The target is a thioesterase domain-containing protein from Actinomycetota.

Target sequence: MTDSRDVFEIHLRWGDMDALAHINNVQIARLFEQARVEAFNRWFGNARKGIHLLVARQEIEYRAVLHYSPEPVRIVCAISSIGRSSFEFGYELLDPAGTVCALAETTVVTMTRDGSPTPIPDEVRAILDQHGGEPVAFRRRSGTPG

Starting minibinder sequence: GPEIETVSVDKFPDILQNPDVHYKLDLRTDTEVKDGKVTLYYTLSYKGKIYKAIESNLDLEDFFQ

This is the structural model for those sequences.
Amino acid sequence: MTDSRDVFEIHLRWGDMDALAHINNVQIARLFEQARVEAFNRWFGNARKGIHLLVARQEIEYRAVLHYSPEPVRIVCAISSIGRSSFEFGYELLDPAGTVCALAETTVVTMTRDGSPTPIPDEVRAILDQHGGEPVAFRRRSGTPG
Amino acid sequence: GPEIETVSVDKFPDILQNPDVHYKLDLRTDTEVKDGKVTLYYTLSYKGKIYKAIESNLDLEDFFQ
Repeated sequence: MTDSRDVFEIHLRWGDMDALAHINNVQIARLFEQARVEAFNRWFGNARKGIHLLVARQEIEYRAVLHYSPEPVRIVCAISSIGRSSFEFGYELLDPAGTVCALAETTVVTMTRDGSPTPIPDEVRAILDQHGGEPVAFRRRSGTPG
Repeated sequence: GPEIETVSVDKFPDILQNPDVHYKLDLRTDTEVKDGKVTLYYTLSYKGKIYKAIESNLDLEDFFQ
């Protein structure tokens, strides 16, 4: 078994459904946020003390309907690249049957409190290096027409 | 080329919450920080049409993770 990516299990709420018993697309974005916050807590603990993290970019590709289930969904997370003051955080949302319902990627920036990018501290960088994975395989990218 | 519509940010939740709009959708959000304020730029792509919206004058402290 060689898949070392971290998995975050999240229980869905009855109130997350729309009128068709589908988990609403807005709620899928909130699930990605929940997984990211849990990942930061699990990975960094006290190492991020005094560090401000800001999401500078988020992309979400919605691939399939997510139906309500009492079984938790799984969000698979990994770091696909690390820059000087930012890193790329990738997500795959799986329903209980293993269907990929959505993909996401965020650029996270380490910042001063006043809103300037600041270099990733060495201790944080070392932790990020332990959670590497492949870039998110988006089917296509959103773009501005010519 | 693709159709582009600029909408108010209040319309984006309606598109995202529409029960007939639940797959084959791409959402991109970009965050700009200036002078302690945040501006969010939204780009939503659905069925060959692109929707754009801007939400500005937000407080930076609310966006730290």

All structures and binding outcomes here are computed predictions, untested by experiment.

The first variant is P19G+D26R, and the modelled interaction gets much stronger. On the binder's second strand, Asp26 sits uncomfortably near the target's Glu61, whereas Arg26 forms salt bridges with both Glu59 and Glu61. In a binder loop, Gly19 gains a backbone hydrogen bond to target Asn25. Turning repulsion into attraction probably helps, though the two changes share the credit. This variant becomes the template, the design on which further changes are made.

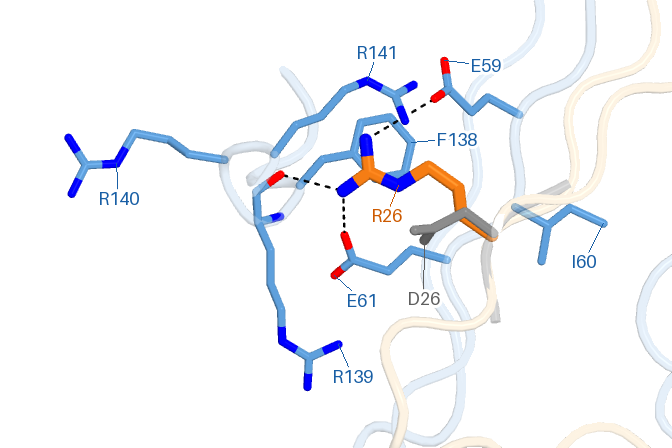
D26R near target Glu59 and Glu61, with the old side chain gray, the new one orange and target residues blue. These views use one predicted model apiece and draw its polar contacts as dashes; the description keeps to bonds found in a majority of the models.

R28D+Q65D comes out far behind the template in the prediction. Binder Asp28 pairs with target Arg57 but faces the like charge of Glu59, Arg28's former partner. At the binder's tail, Asp65 bridges to target Arg36 but sits near acidic Glu33 and loses glutamine's contacts with Phe40 and Val55. Each new attraction seems to bring a repulsion with it.

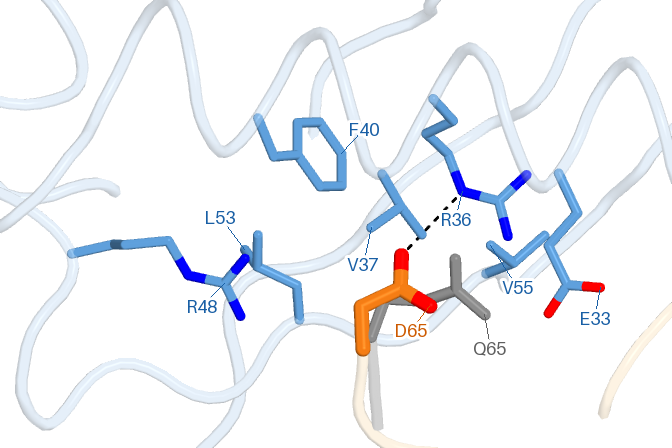
Q65D beside target Glu33, Arg36 and Phe40.

With T29E+T31I, the modelled interaction gets much weaker. Both strand positions keep their backbone pairing with the target, but Ile31 lacks the hydroxyl that lets Thr31 hydrogen-bond to the backbone of target Val55. That is a plausible cost, while binder Glu29 adds a charge without finding a partner.

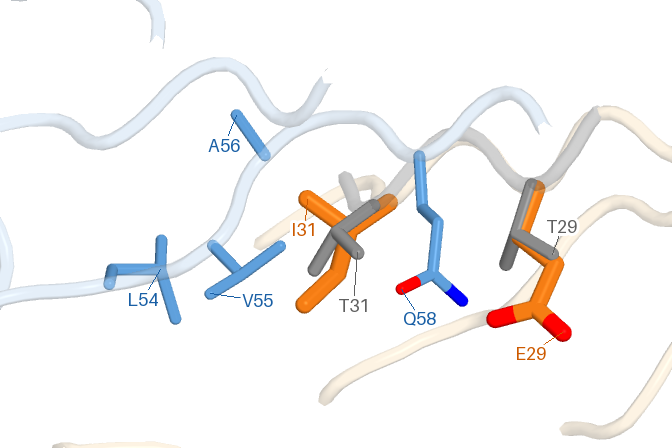
T29E and T31I along target Leu54, Val55, Ala56 and Gln58.

The prediction puts L27H+D30L far behind. Binder His27 keeps the backbone bond to target Ile60, and Leu30 rests against target Arg57, which Asp30 only grazes. Farther away, hydrogen bonds to target Asn24 and Asn25 disappear. Polar histidine may suit its site poorly, or removing an acid near an arginine may hurt.

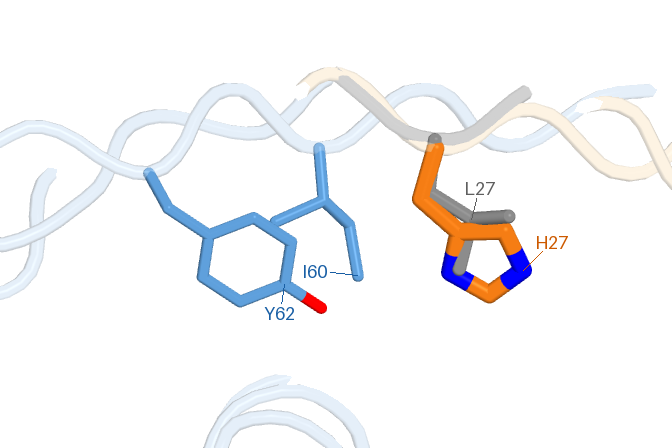
L27H next to target Ile60 and Tyr62.

V21Y+L27V weakens the modelled interaction. In the binder's loop, Val21 nestles against target Tyr62, Ala64 and Val65; tyrosine keeps only Val65 of these and reaches Asn25. Binder Val27 preserves the backbone pairing, but the binder's helix loses contacts with target Asn24, Asn25 and Val26, perhaps displaced by the bulky ring.

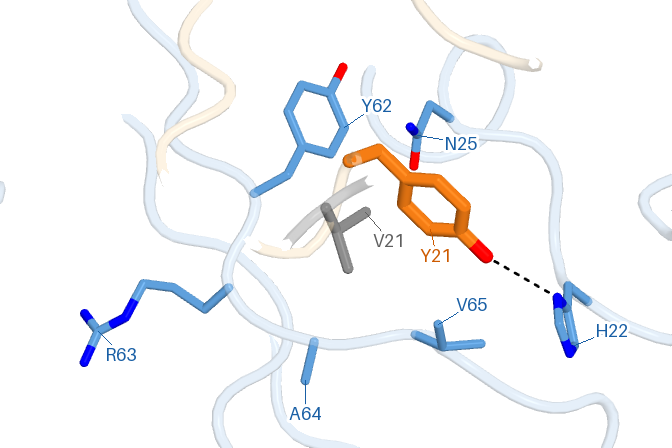
V21Y among target Asn25, Tyr62, Ala64 and Val65.

Next is F63Y+F64N, which comes out behind in the prediction. Binder position 63 only skims the target with either ring. Its neighbor Phe64 lies against target His52, Met111 and Arg113, and asparagine exchanges all that for a hydrogen bond to the Leu53 backbone. Lost aromatic packing is the likelier cause.

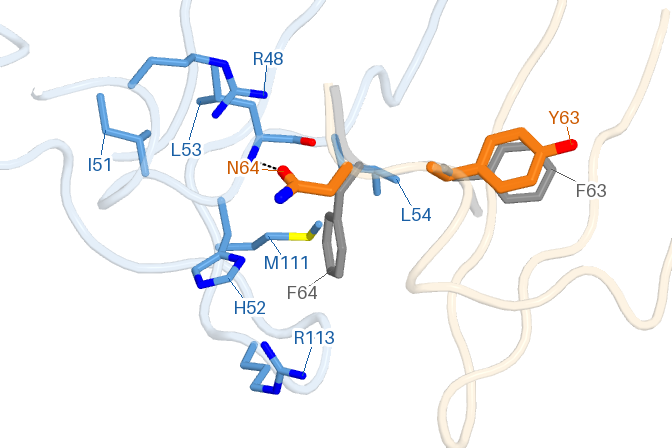
F63Y and F64N near target His52, Leu53, Met111 and Arg113.

For V21K+R26L, the modelled interaction gets weaker. Binder Lys21 retains valine's contacts and hydrogen-bonds to target Asn25, although Gly19 in the binder loses its own bond there. Binder Leu26 still touches target Glu61 but cannot form arginine's salt bridges, which probably outweighs any gain in the loop.

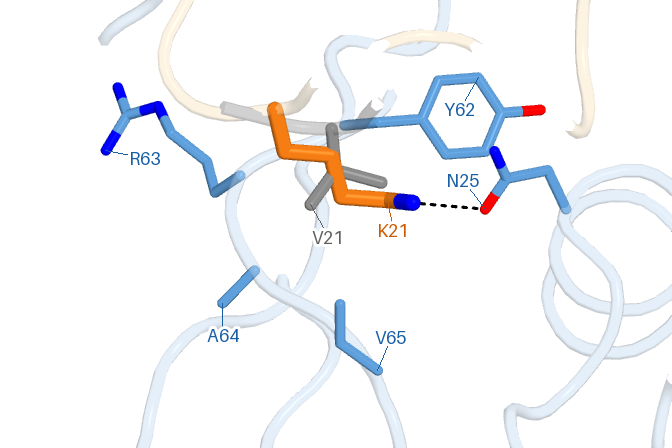
V21K with target Asn25 and Tyr62 through Val65.

V21A+H22E falls behind the template in the prediction. Binder Ala21 stays against target Tyr62 and Ala64 but trades Val65 for Arg63. Binder Glu22 finds no lasting partner, where histidine makes only glancing contact. The smaller side chain at 21 may fill its patch less well, though the contacts offer no firm explanation.

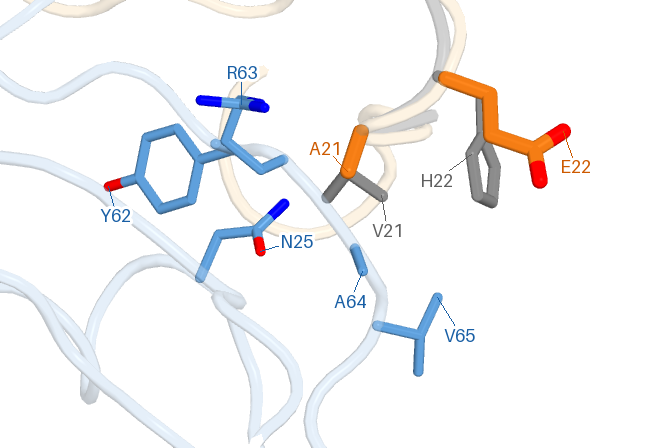
V21A and H22E beside target Tyr62, Arg63, Ala64 and Val65.

With Q17K+K24D, the design comes out ahead in the prediction. On the binder's helix, Lys17 gives up glutamine's hydrogen bond to target Asn24 but lies against both Asn24 and Val26. In the loop, binder Asp24 replaces lysine's hydrogen bond to target Ser142 with a salt bridge to Arg141. An acid plausibly suits this arginine-rich stretch of the target. Both changes are carried into the new template.

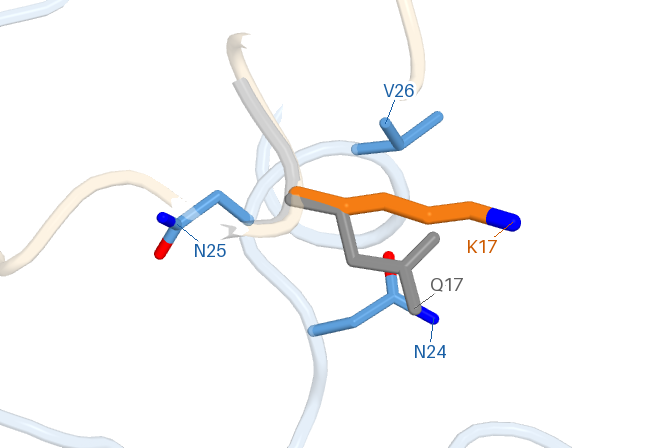
Q17K against target Asn24, Asn25 and Val26.

L16R+R26D makes the modelled interaction much weaker. Binder Leu16 fits against target Asn25, Val26 and Tyr62, while arginine touches only Asn24. Binder Asp26 bridges to target Arg140, but forfeits the Glu59 and Glu61 salt bridges and again faces a like charge. Both packing and charge matching appear to suffer.

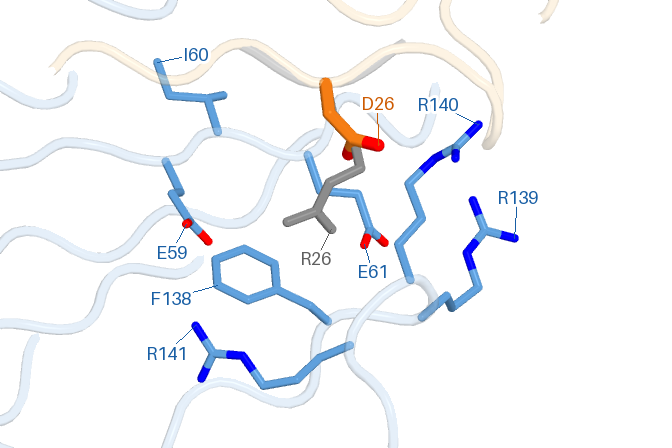
R26D near target Glu59, Glu61 and Arg140.

The variant R26W+S45E lands far behind in the prediction. Binder Trp26 covers target Glu59 and Glu61 and hydrogen-bonds to the former, but carries no charge. Glu45, on the binder's third strand, reaches target Arg140 from a previously idle position. These additions apparently cannot repay the lost salt bridges and the reduced contact with target Asn25 and Tyr62.

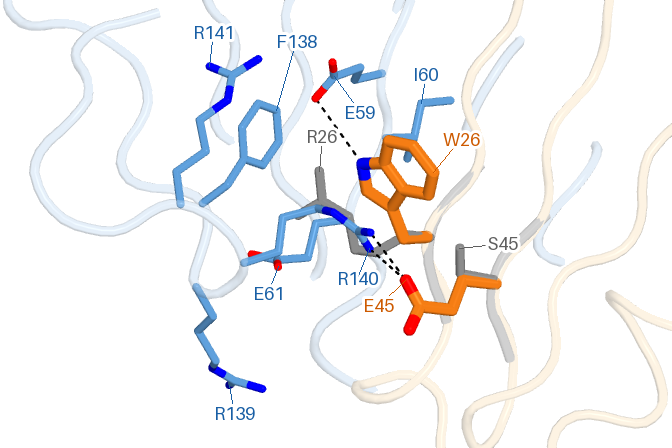
R26W and S45E with target Glu59, Glu61 and Arg140.

Under L27W+T31Y, the modelled interaction gets weaker. Binder Trp27 keeps its backbone bond but shifts its packing from target Ile60 to Ala29. Binder Tyr31 leaves target Leu54 for Val55 and Arg57 and, like isoleucine, lacks the hydrogen bond to the Val55 backbone. A hydroxyl seems useful here only on a short side chain.

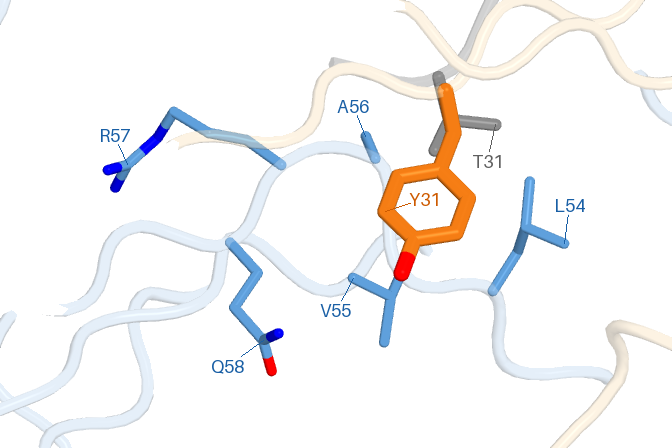
T31Y along target Leu54 through Gln58.

S45D+Q65Y comes out far behind in the prediction. Binder Asp45 gains a salt bridge to target Arg141, and Tyr65 keeps glutamine's hydrogen bonds while adding contact with target Val37, Phe40 and Val55. These local gains do not explain the result. The binder's helix and following loop lose contacts with target Tyr62 and Asn25, so the overall fit may shift.

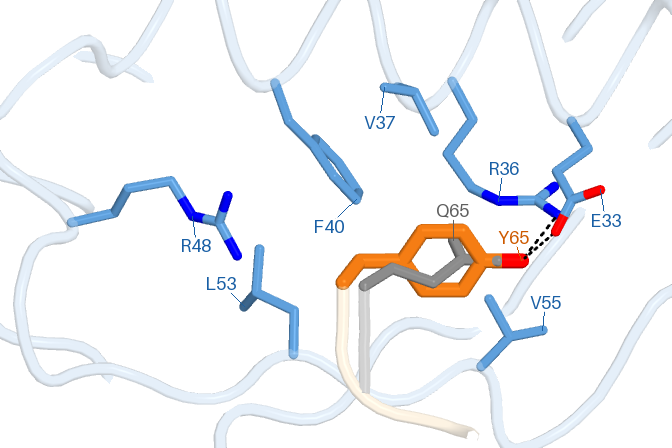
Q65Y among target Glu33, Arg36, Val37 and Phe40.

R26I+Q65W gives a weaker modelled interaction. Binder Ile26 touches target Glu61 without arginine's salt bridges. Binder Trp65 reaches a nonpolar patch including target Phe40, Val55 and Val108, but drops the hydrogen bonds to Glu33 and Arg36. Taken together, hydrophobic contact looks a poor substitute for these polar pairings.

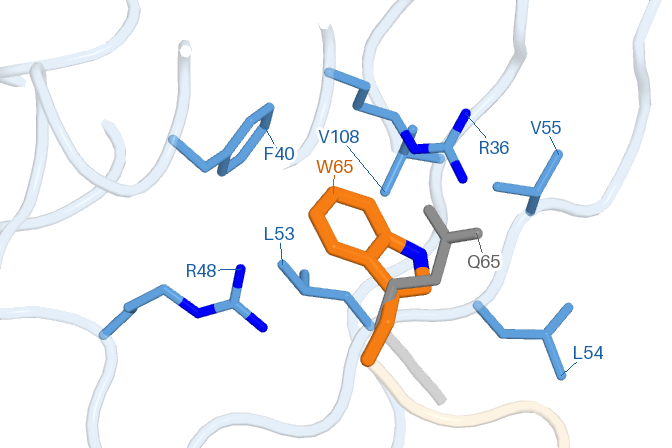
Q65W beside target Arg36, Phe40, Val55 and Val108.

The prediction places K17L+Q65D far behind. Binder Leu17 touches the same target residues as lysine, pointing suspicion at the tail. There, Asp65 bridges to target Arg36 but loses the hydrogen bond to Glu33. Both variants containing Q65D fare badly, suggesting that an acid is unwelcome, though neither tests it alone.

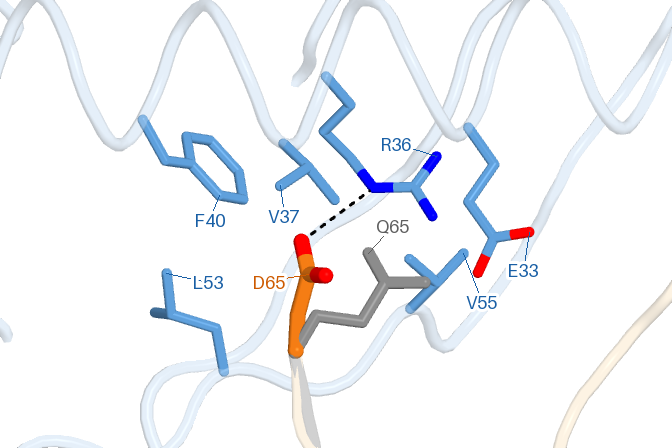
Q65D near target Glu33, Arg36, Phe40 and Leu53.

With D24E+T29L, the modelled interaction weakens. The longer acid at binder position 24 switches from target Arg141 to Arg140, and Leu29 keeps threonine's backbone bond to target Gln58. Binder Gln65 also loses its bond to target Glu33. These modest rearrangements leave the cause unclear.

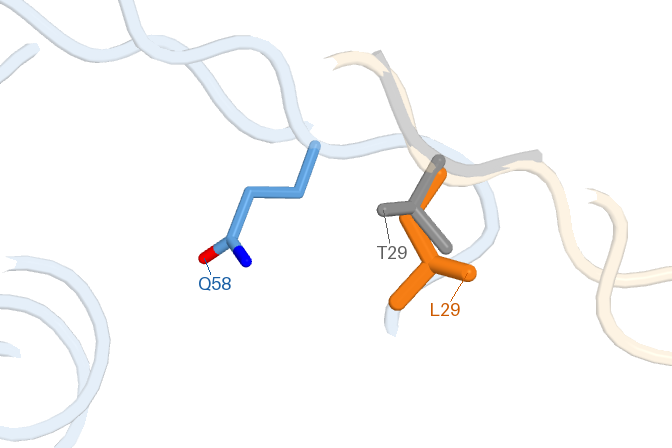
T29L opposite target Gln58.

K17G+F63Y comes out about level in the prediction, and the template stays. Binder Gly17 gives up most of lysine's contact with target Asn24 and Val26, while Tyr63 remains peripheral. This tolerance hints that K24D and F64N matter more than their partners in the earlier pairs.

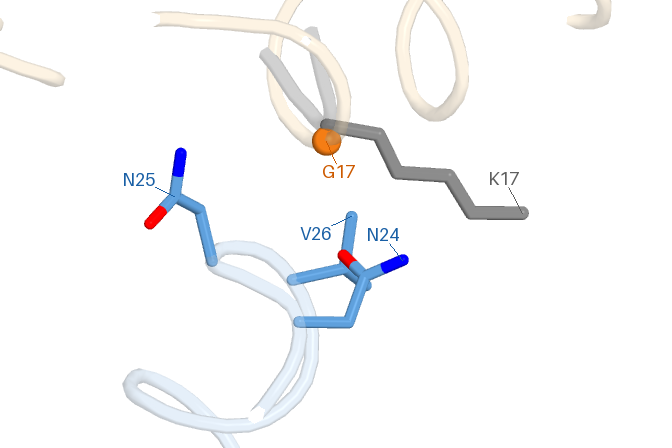
K17G beside target Asn24, Asn25 and Val26.

The best design overall carries Q17K+P19G+K24D+D26R. It comes out far ahead of the start in the prediction, with a confidently modelled interface.

Final sequence: GPEIETVSVDKFPDILKNGDVHYDLRLRTDTEVKDGKVTLYYTLSYKGKIYKAIESNLDLEDFFQ

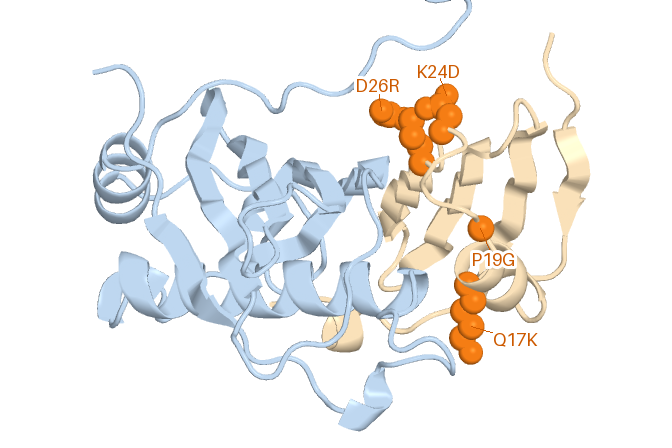
The final complex, with the target pale blue, the binder pale orange and side chains that differ from the start as orange spheres.

The predictions favor a binder whose residues 25 to 31 pair backbone to backbone with the target strand from Ala56 to Tyr62. Along this stretch, they prefer arginine at binder position 26, facing target Glu59 and Glu61, leucine at 27 against target Ile60, and threonine at 31 to bond with the target's Val55 backbone. Just before it, aspartate at binder position 24 complements target Arg141.

On one flank, the favored binder has nonpolar Leu16 and compact Val21 against target Tyr62, with Gly19 offering its backbone to target Asn25. On the other, it has aromatic Phe64 against target His52 and Met111, and neutral, polar Gln65 between target Glu33 and Arg36. Binder positions 17 and 63 look forgiving.

Since the changes come in pairs, each preference is an inference. With that caution, the predictions argue against removing the positive charge at binder position 26, enlarging 31, giving up the ring at 64, or putting an acid or a large aromatic at 65. Added contacts alone are a poor guide, as several variants gain them in one place, lose others elsewhere and fall behind in the prediction.